# Swapping side chains on a nanobody against a phage XkdN-like protein

A phenylalanine on a loop was the lone aromatic residue of the target site, on a phage XkdN-like protein from Negativicutes. The site also took in a group of helices and a stretch of strand rich in small side chains.

Target sequence: MNLAEALLAADAGKVMKKATKDFEVKRLSGIIGEPFLLHLCQIPSRRVREIQDGAVKFDRNNKPVGADTYKLQIMLLVDGITNKDFDNREVLKHYGAGTRKDLFEKLFNAGEIADIAEQITELCGFGGEQGAAKVEEVKN

Starting nanobody: QVQLQESGGGLVQAGGSLRLSCVASGRTLNLFLSVWFRQAPGKERKFVAAIINGKIDYAESVKGRFTISRDNAKNTVHLQMNSLKPEDTAVYYCHSQAFFTVYDYWGKGTQVTVSS

Modelled complex:
């Protein structure tokens, strides 16, 4: 069976299903007395590329010299956290946040932001043992 | 802290070639960005070449002579340097960042000396 025949035989819904997971922020669970669960979802590949490109730093000659790691992480949170609770205007007002990004920066410490971002990148197919074997994981 | 290890530097006559390598130690890395810099004595560190998600950029002074490439099977980034000139003499540094971690990685540098 060739690849086209295999794809036609496959359930499109299963093949195209976005990866998801729940992630508990234990510090916040302790404060509120209930599990503080984030619903994490794979980010579309084109959007991952946009996040990466937007974090590249350039020198005065417009040459790429590095990336803003924090910007990568926080934008992953903005797109990869799907809980609609963080779009609630009363919640935003209560924490003095103008956007989801502002709210996340107020709610989470630096270590939590890094951990959540790592989980989202794993859902997107990066990291771990997969990373070394796959040159083009982010090219979609 | 994970360090990058550069190798392949040395002394070469003008017109010659060298191949620099930059190997990441430790955990399997999915590096979305790798950059080569160079620093001549008494000068500021300058951009040489970058590879970012398959997009490649070069300093104008090295275009057509240098080629950056990546070998993910060996966790290695290469800089092939052809048609070397005395003005290419510098310490060459490798810098990389992985998408999923707070860590950026720098090497200690490798000396390239091009004699007339």

Every structure here, and every gain, loss or lack of change, was estimated by computation and not measured. Residues are numbered sequentially along each chain, without an antibody numbering scheme.

In the starting model, the binder's CDR3 lay against the target's helices and that phenylalanine, F126, while CDR1, CDR2 and framework residues lined the target's K63 to A67. Each step made one or two swaps in the current lead, the best design up to that point.

## Step 1: F100→W

Enlarging CDR3's F100 to tryptophan left the modelled interface about the same. The phenylalanine had rested on the target's T121 and G127, and the tryptophan lay against T121 and F126. Trading one loop neighbour for another brought no evident benefit, so the starting design remained the current lead.

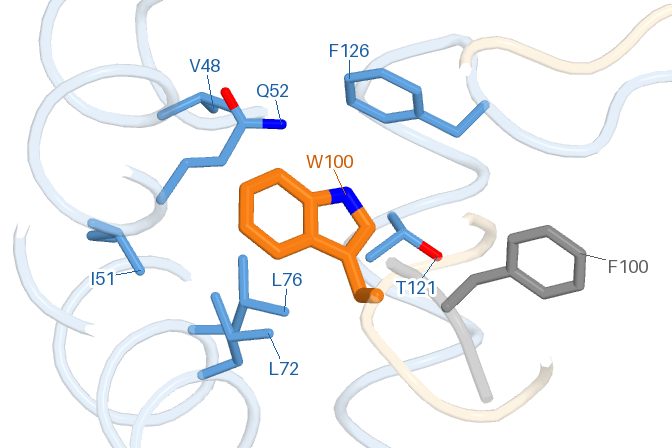
F100→W, with the old side chain in gray, the new one in orange and target residues, including L76, T121 and F126, in blue. The close-ups each come from a single predicted structure, whose polar contacts are dashed; the text counts only contacts that most of the models share.

## Step 2: Q97→L and F99→E

With Q97→L and F99→E in CDR3, the modelled interface deteriorated. F99 had filled a largely hydrophobic patch formed by the target's V48, Q52, L72, L76, T121 and F126, of which glutamate kept only F126. Leucine lost Q97's hydrogen bonds to target T69 and the A67 backbone, and the binder shifted, parting its F32 from target L72. A charge probably suited the patch poorly, though neither swap was tested alone. Both were dropped.

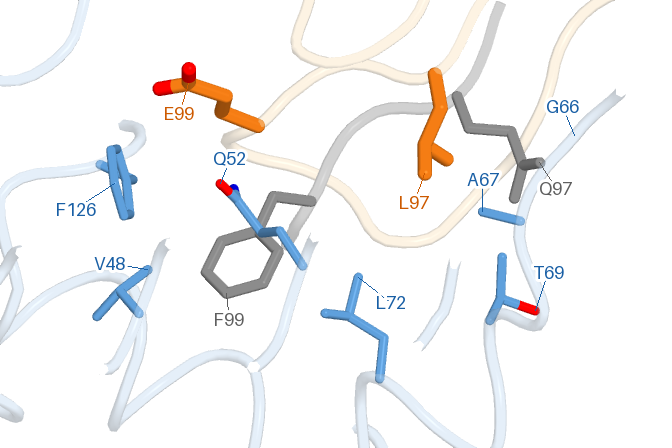
Q97→L and F99→E among target residues including A67, T69, L72 and F126.

## Step 3: F100→G

Removing the side chain with F100→G improved the modelled interface. The ring's contacts with target T121 and G127 gave way to glancing ones along the helices, including L76, A117 and T121, as the binder moved. Losing bulk or gaining backbone freedom may have let CDR3 settle more comfortably than either aromatic residue allowed. This design became the current lead.

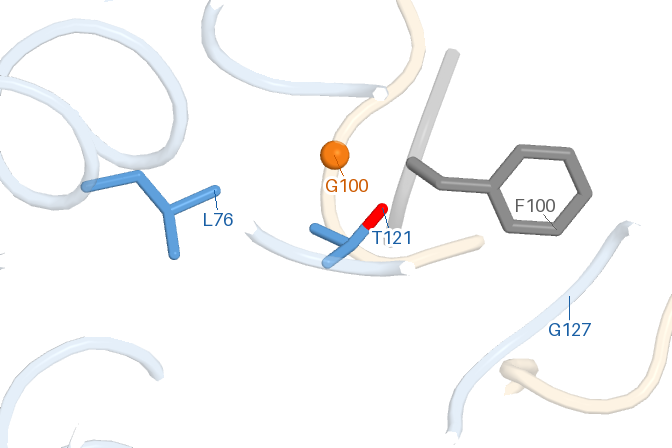
F100→G beside the target's L76, T121 and G127.

## Step 4: L29→V

L29→V in CDR1 made little difference to the modelled interface. Neither side chain held a lasting contact with the target. The pose moved and binder Q97 came away from target G66, at no apparent cost, and the current lead kept its leucine.

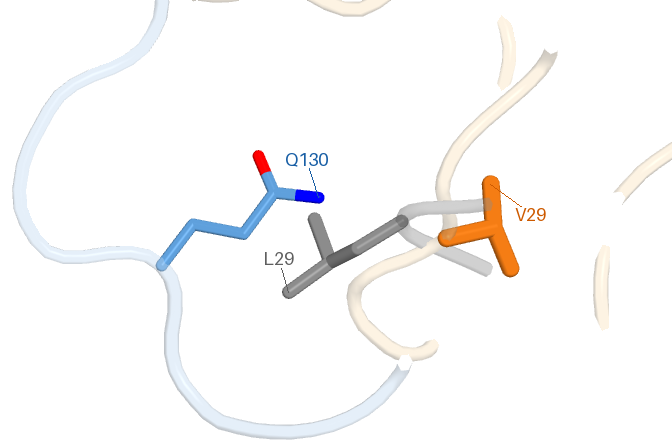
L29→V near target Q130, with the old binder superimposed on the new pose.

## Step 5: K55→L and H95→W

The modelled interface deteriorated sharply under K55→L in CDR2 and H95→W in CDR3. In the current lead, K55 formed a salt bridge with target D53, and H95 grazed the target's V65 and G66. The variant could not be placed reliably and was discarded. The lost charge pair, a bulky ring crowding the strand, or both could have been responsible.

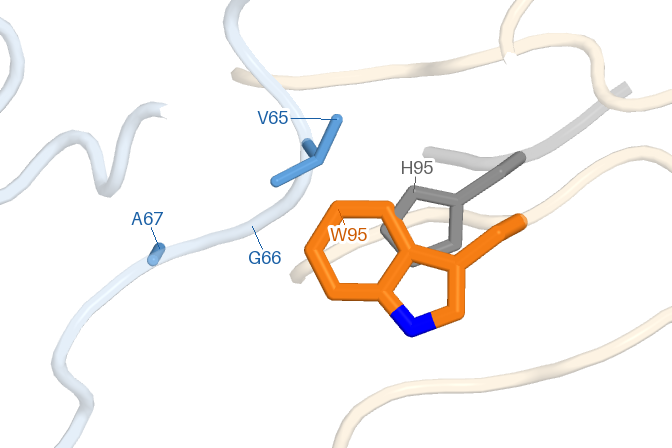
H95→W beside the target's V65, G66 and A67.

## Step 6: L29→I

After L29→I, the modelled interface was essentially unchanged. Like leucine and valine, isoleucine found no stable partner on the target, which suggested that the shape of this aliphatic CDR1 side chain mattered little. The swap was not kept.

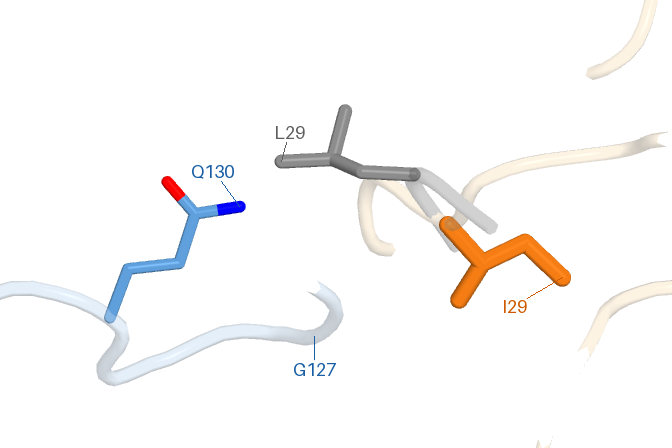
L29→I near the target's G127 and Q130.

## Step 7: Q97→H

Q97→H in CDR3 neither improved nor harmed the modelled interface appreciably. Although the pose changed, histidine did what glutamine had done, lying against the target's G66 and A67 and hydrogen bonding to the A67 backbone. Both side chains carry a nitrogen donor, which plausibly made them interchangeable. Q97 stayed in the current lead.

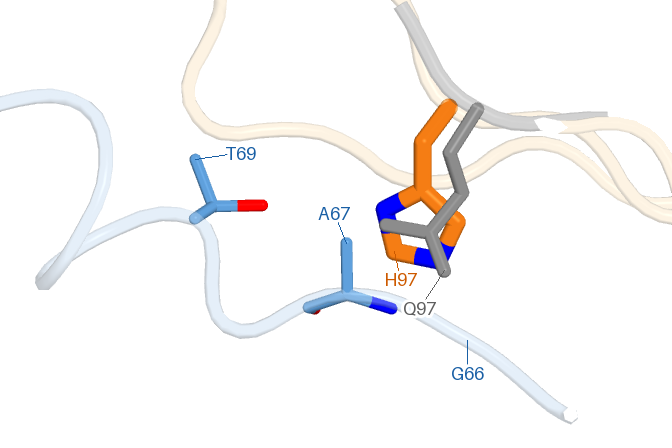
Q97→H with the target's G66, A67 and T69.

## Step 8: F32→V

Shrinking CDR1's F32 to valine caused a large deterioration in the modelled interface. The ring had spanned the target's helical Q52 and L72 and its strand residue A67, and without it no dependable pose emerged. Valine was probably too short to bridge these parts of the site, and the swap was rejected.

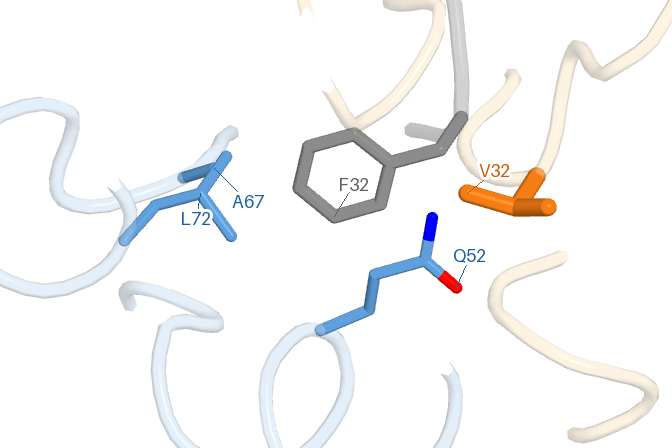
F32→V with the target's Q52, A67 and L72.

## Step 9: N30→F and V102→E

Pairing N30→F in CDR1 with V102→E in CDR3 made the modelled interface deteriorate. F30 leaned on target F126, as asparagine had. V102 had only brushed the target's T69, Q73 and A114, whereas glutamate settled against A114, whose methyl group offers a charge no partner. The binder also moved, separating its Q97 from target G66. The cost could not be assigned to either swap, and neither was kept.

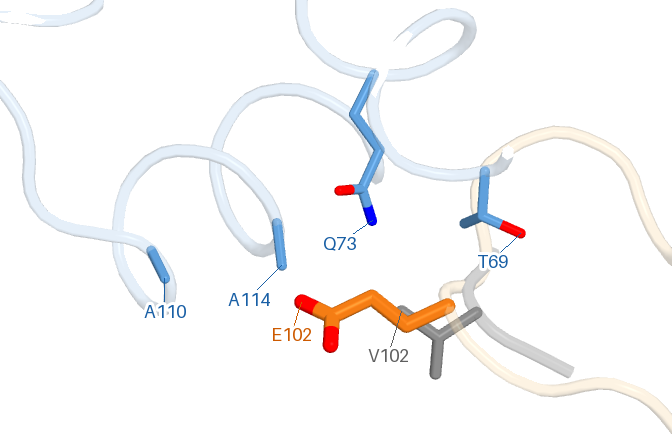
V102→E near the target's T69, Q73, A110 and A114.

## Step 10: V102→H

The modelled interface held level with V102→H. Histidine made no persistent contact in place of valine's faint ones with target T69, Q73 and A114, so there had apparently been little to lose. The current lead stood.

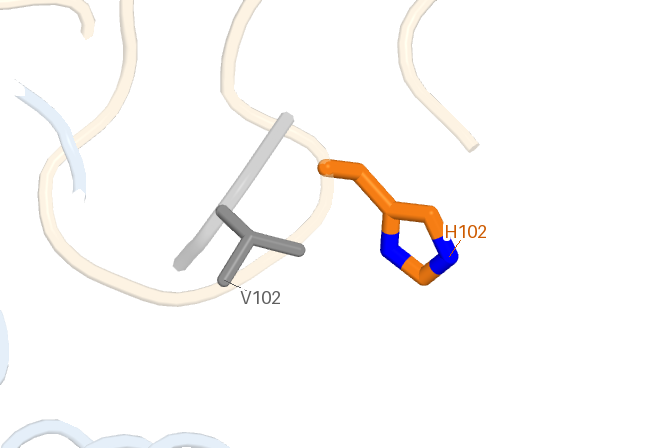
V102→H, with the old binder superimposed on the new pose and no target residue near enough to draw.

## Step 11: L33→H

L33→H in CDR1 made the modelled interface deteriorate severely. Leucine had covered target G66, where the absence of a side chain leaves the strand backbone open to close packing. The histidine variant gave no trustworthy pose and was set aside. A rigid, polar ring may have fitted that surface poorly.

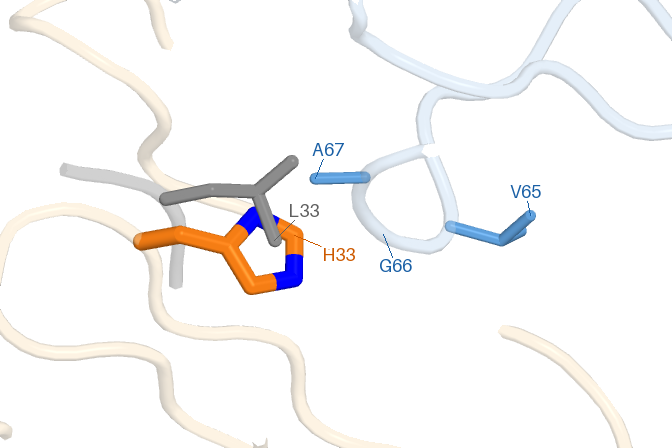
L33→H beside the target's V65, G66 and A67.

## Step 12: V35→W

A steep deterioration of the modelled interface followed V35→W in CDR1. Valine had met only target V65, while tryptophan reached P64, V65 and G66 and hydrogen bonded to the P64 backbone. Binder N53 also gained a hydrogen bond to target D53. However, the pose shifted, pulling binder F32 off target A67 and L72, and binder L33 off target G66. The large ring seemed to win its contacts by displacing more valuable ones, and V35 was retained.

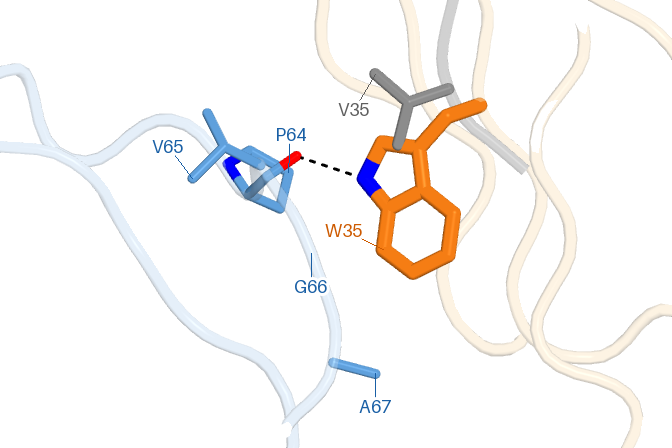
V35→W against the target's P64, V65, G66 and A67.

## Step 13: R27→V

R27→V in CDR1 left the modelled interface much as it was. Arginine had formed a salt bridge with target E118 in the starting design, but in the current lead it merely skimmed A133. Valine similarly skimmed target Q130, and binder Q97 slipped off target G66. The charge appeared dispensable by this stage, but the swap was not adopted.

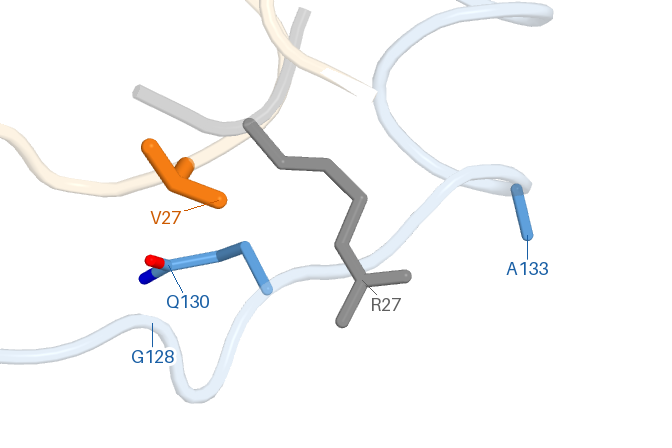
R27→V near the target's G128, Q130 and A133.

## Step 14: N30→L and F99→Y

When N30→L in CDR1 accompanied F99→Y in CDR3, the modelled interface deteriorated. L30 still lay on target F126, and in a shifted pose Y99 kept the phenylalanine's target partners except I51. Burying a hydroxyl among hydrophobic residues may have been costly, but such similar contacts did not settle the cause or single out a swap. Both were abandoned.

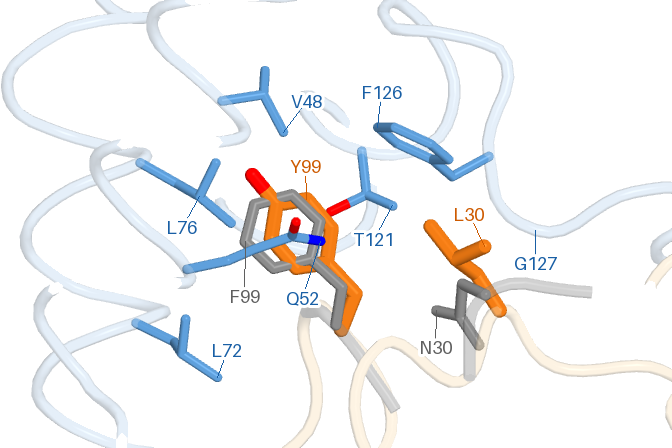
N30→L and F99→Y with target residues including V48, L72, L76 and F126.

## Step 15: Q97→F and V102→L

Together, Q97→F and V102→L in CDR3 improved the modelled interface. F97 gave up the hydrogen bond to the target's A67 backbone and pressed against A67, T69 and L72. Where valine had hardly reached the target, L102 nestled against L72, L76, A117 and T121. In the adjusted pose, binder A50 met target P64 and binder N53 hydrogen bonded to target D53. Fuller burial of the hydrophobic helical face probably outweighed the lost bond. The credit belonged to the pair, and both swaps entered the current lead.

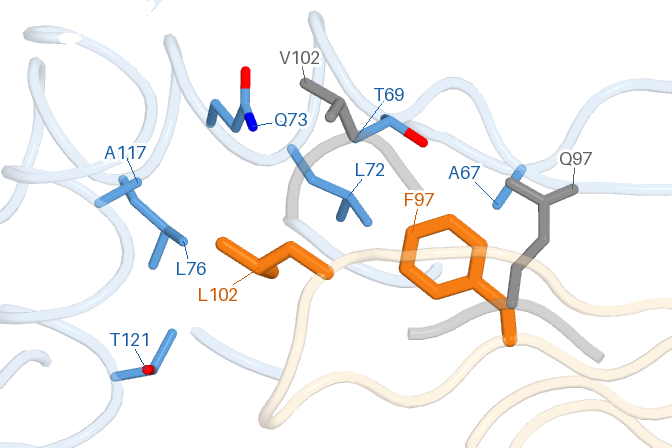
Q97→F and V102→L with target residues including A67, L72, L76 and T121, the old binder superimposed on the new pose.

## Step 16: H95→D

The modelled interface deteriorated with H95→D in CDR3. Histidine had by now formed a hydrogen bond to the backbone of target V65, and the shorter, charged aspartate held no contact. The binder shifted, and its L102 lost target L76, A117 and T121, suggesting that H95 helped position the rest of the loop. Histidine stayed.

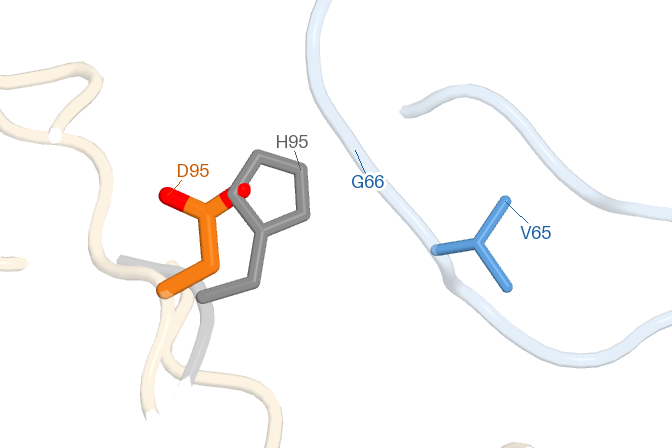
H95→D beside the target's V65 and G66.

## Step 17: I52→V

Trimming CDR2 with I52→V improved the modelled interface. Isoleucine had touched the target's V56 and P64. Valine kept P64, while binder L33 took up the contact with V56. Removing a methyl group may have let the neighbouring side chains fit more snugly, and the swap was carried forward.

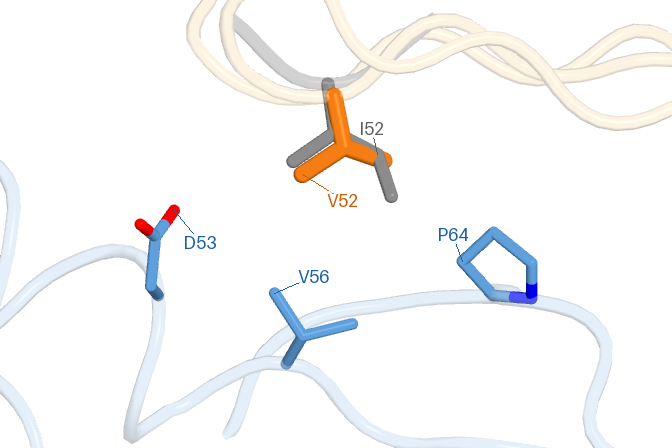
I52→V with the target's D53, V56 and P64.

## The design with I52→V, Q97→F, F100→G and V102→L

The best design overall combined these four swaps. Its modelled interface was confidently predicted and greatly improved over the start.

Final nanobody: QVQLQESGGGLVQAGGSLRLSCVASGRTLNLFLSVWFRQAPGKERKFVAAIVNGKIDYAESVKGRFTISRDNAKNTVHLQMNSLKPEDTAVYYCHSFAFGTLYDYWGKGTQVTVSS

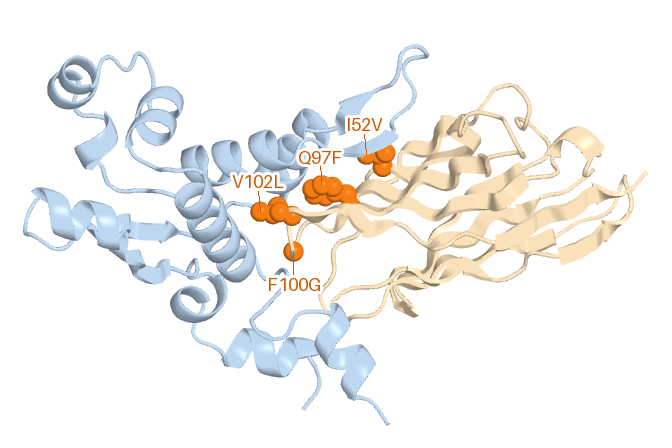
The whole final complex, with the target in pale blue, the binder in pale orange and the side chains that differ from the start as orange spheres.

## What this target wanted from a binder

On the target's helical face, the predictions favored a hydrophobic CDR3. Binder F99 occupied the patch around target V48, L72, L76 and F126, and the pair F97 and L102 extended that cover. Glycine served better than an aromatic residue at binder position 100.

Along the target's strands, they favored a close fit: the binder's aromatic F32 bridging to the helices, aliphatic L33 over target G66, compact valines at 35 and 52, and histidine at 95. Binder framework residues F37 and F47, the hydrogen bonds of binder N53 and the salt bridge from binder D57 to target K63 completed this side, though none was varied. The swaps tried at binder positions 27 and 29 mattered little.

The predictions argued against shrinking the binder's F32, putting histidine at 33, tryptophan at 35 or aspartate at 95. Glutamate or tyrosine at 99, glutamate at 102, larger hydrophobic residues at 30, and K55→L with H95→W were disfavored too, but only in paired swaps. Above all, the predictions favored new packing that left the existing hydrophobic contacts in place.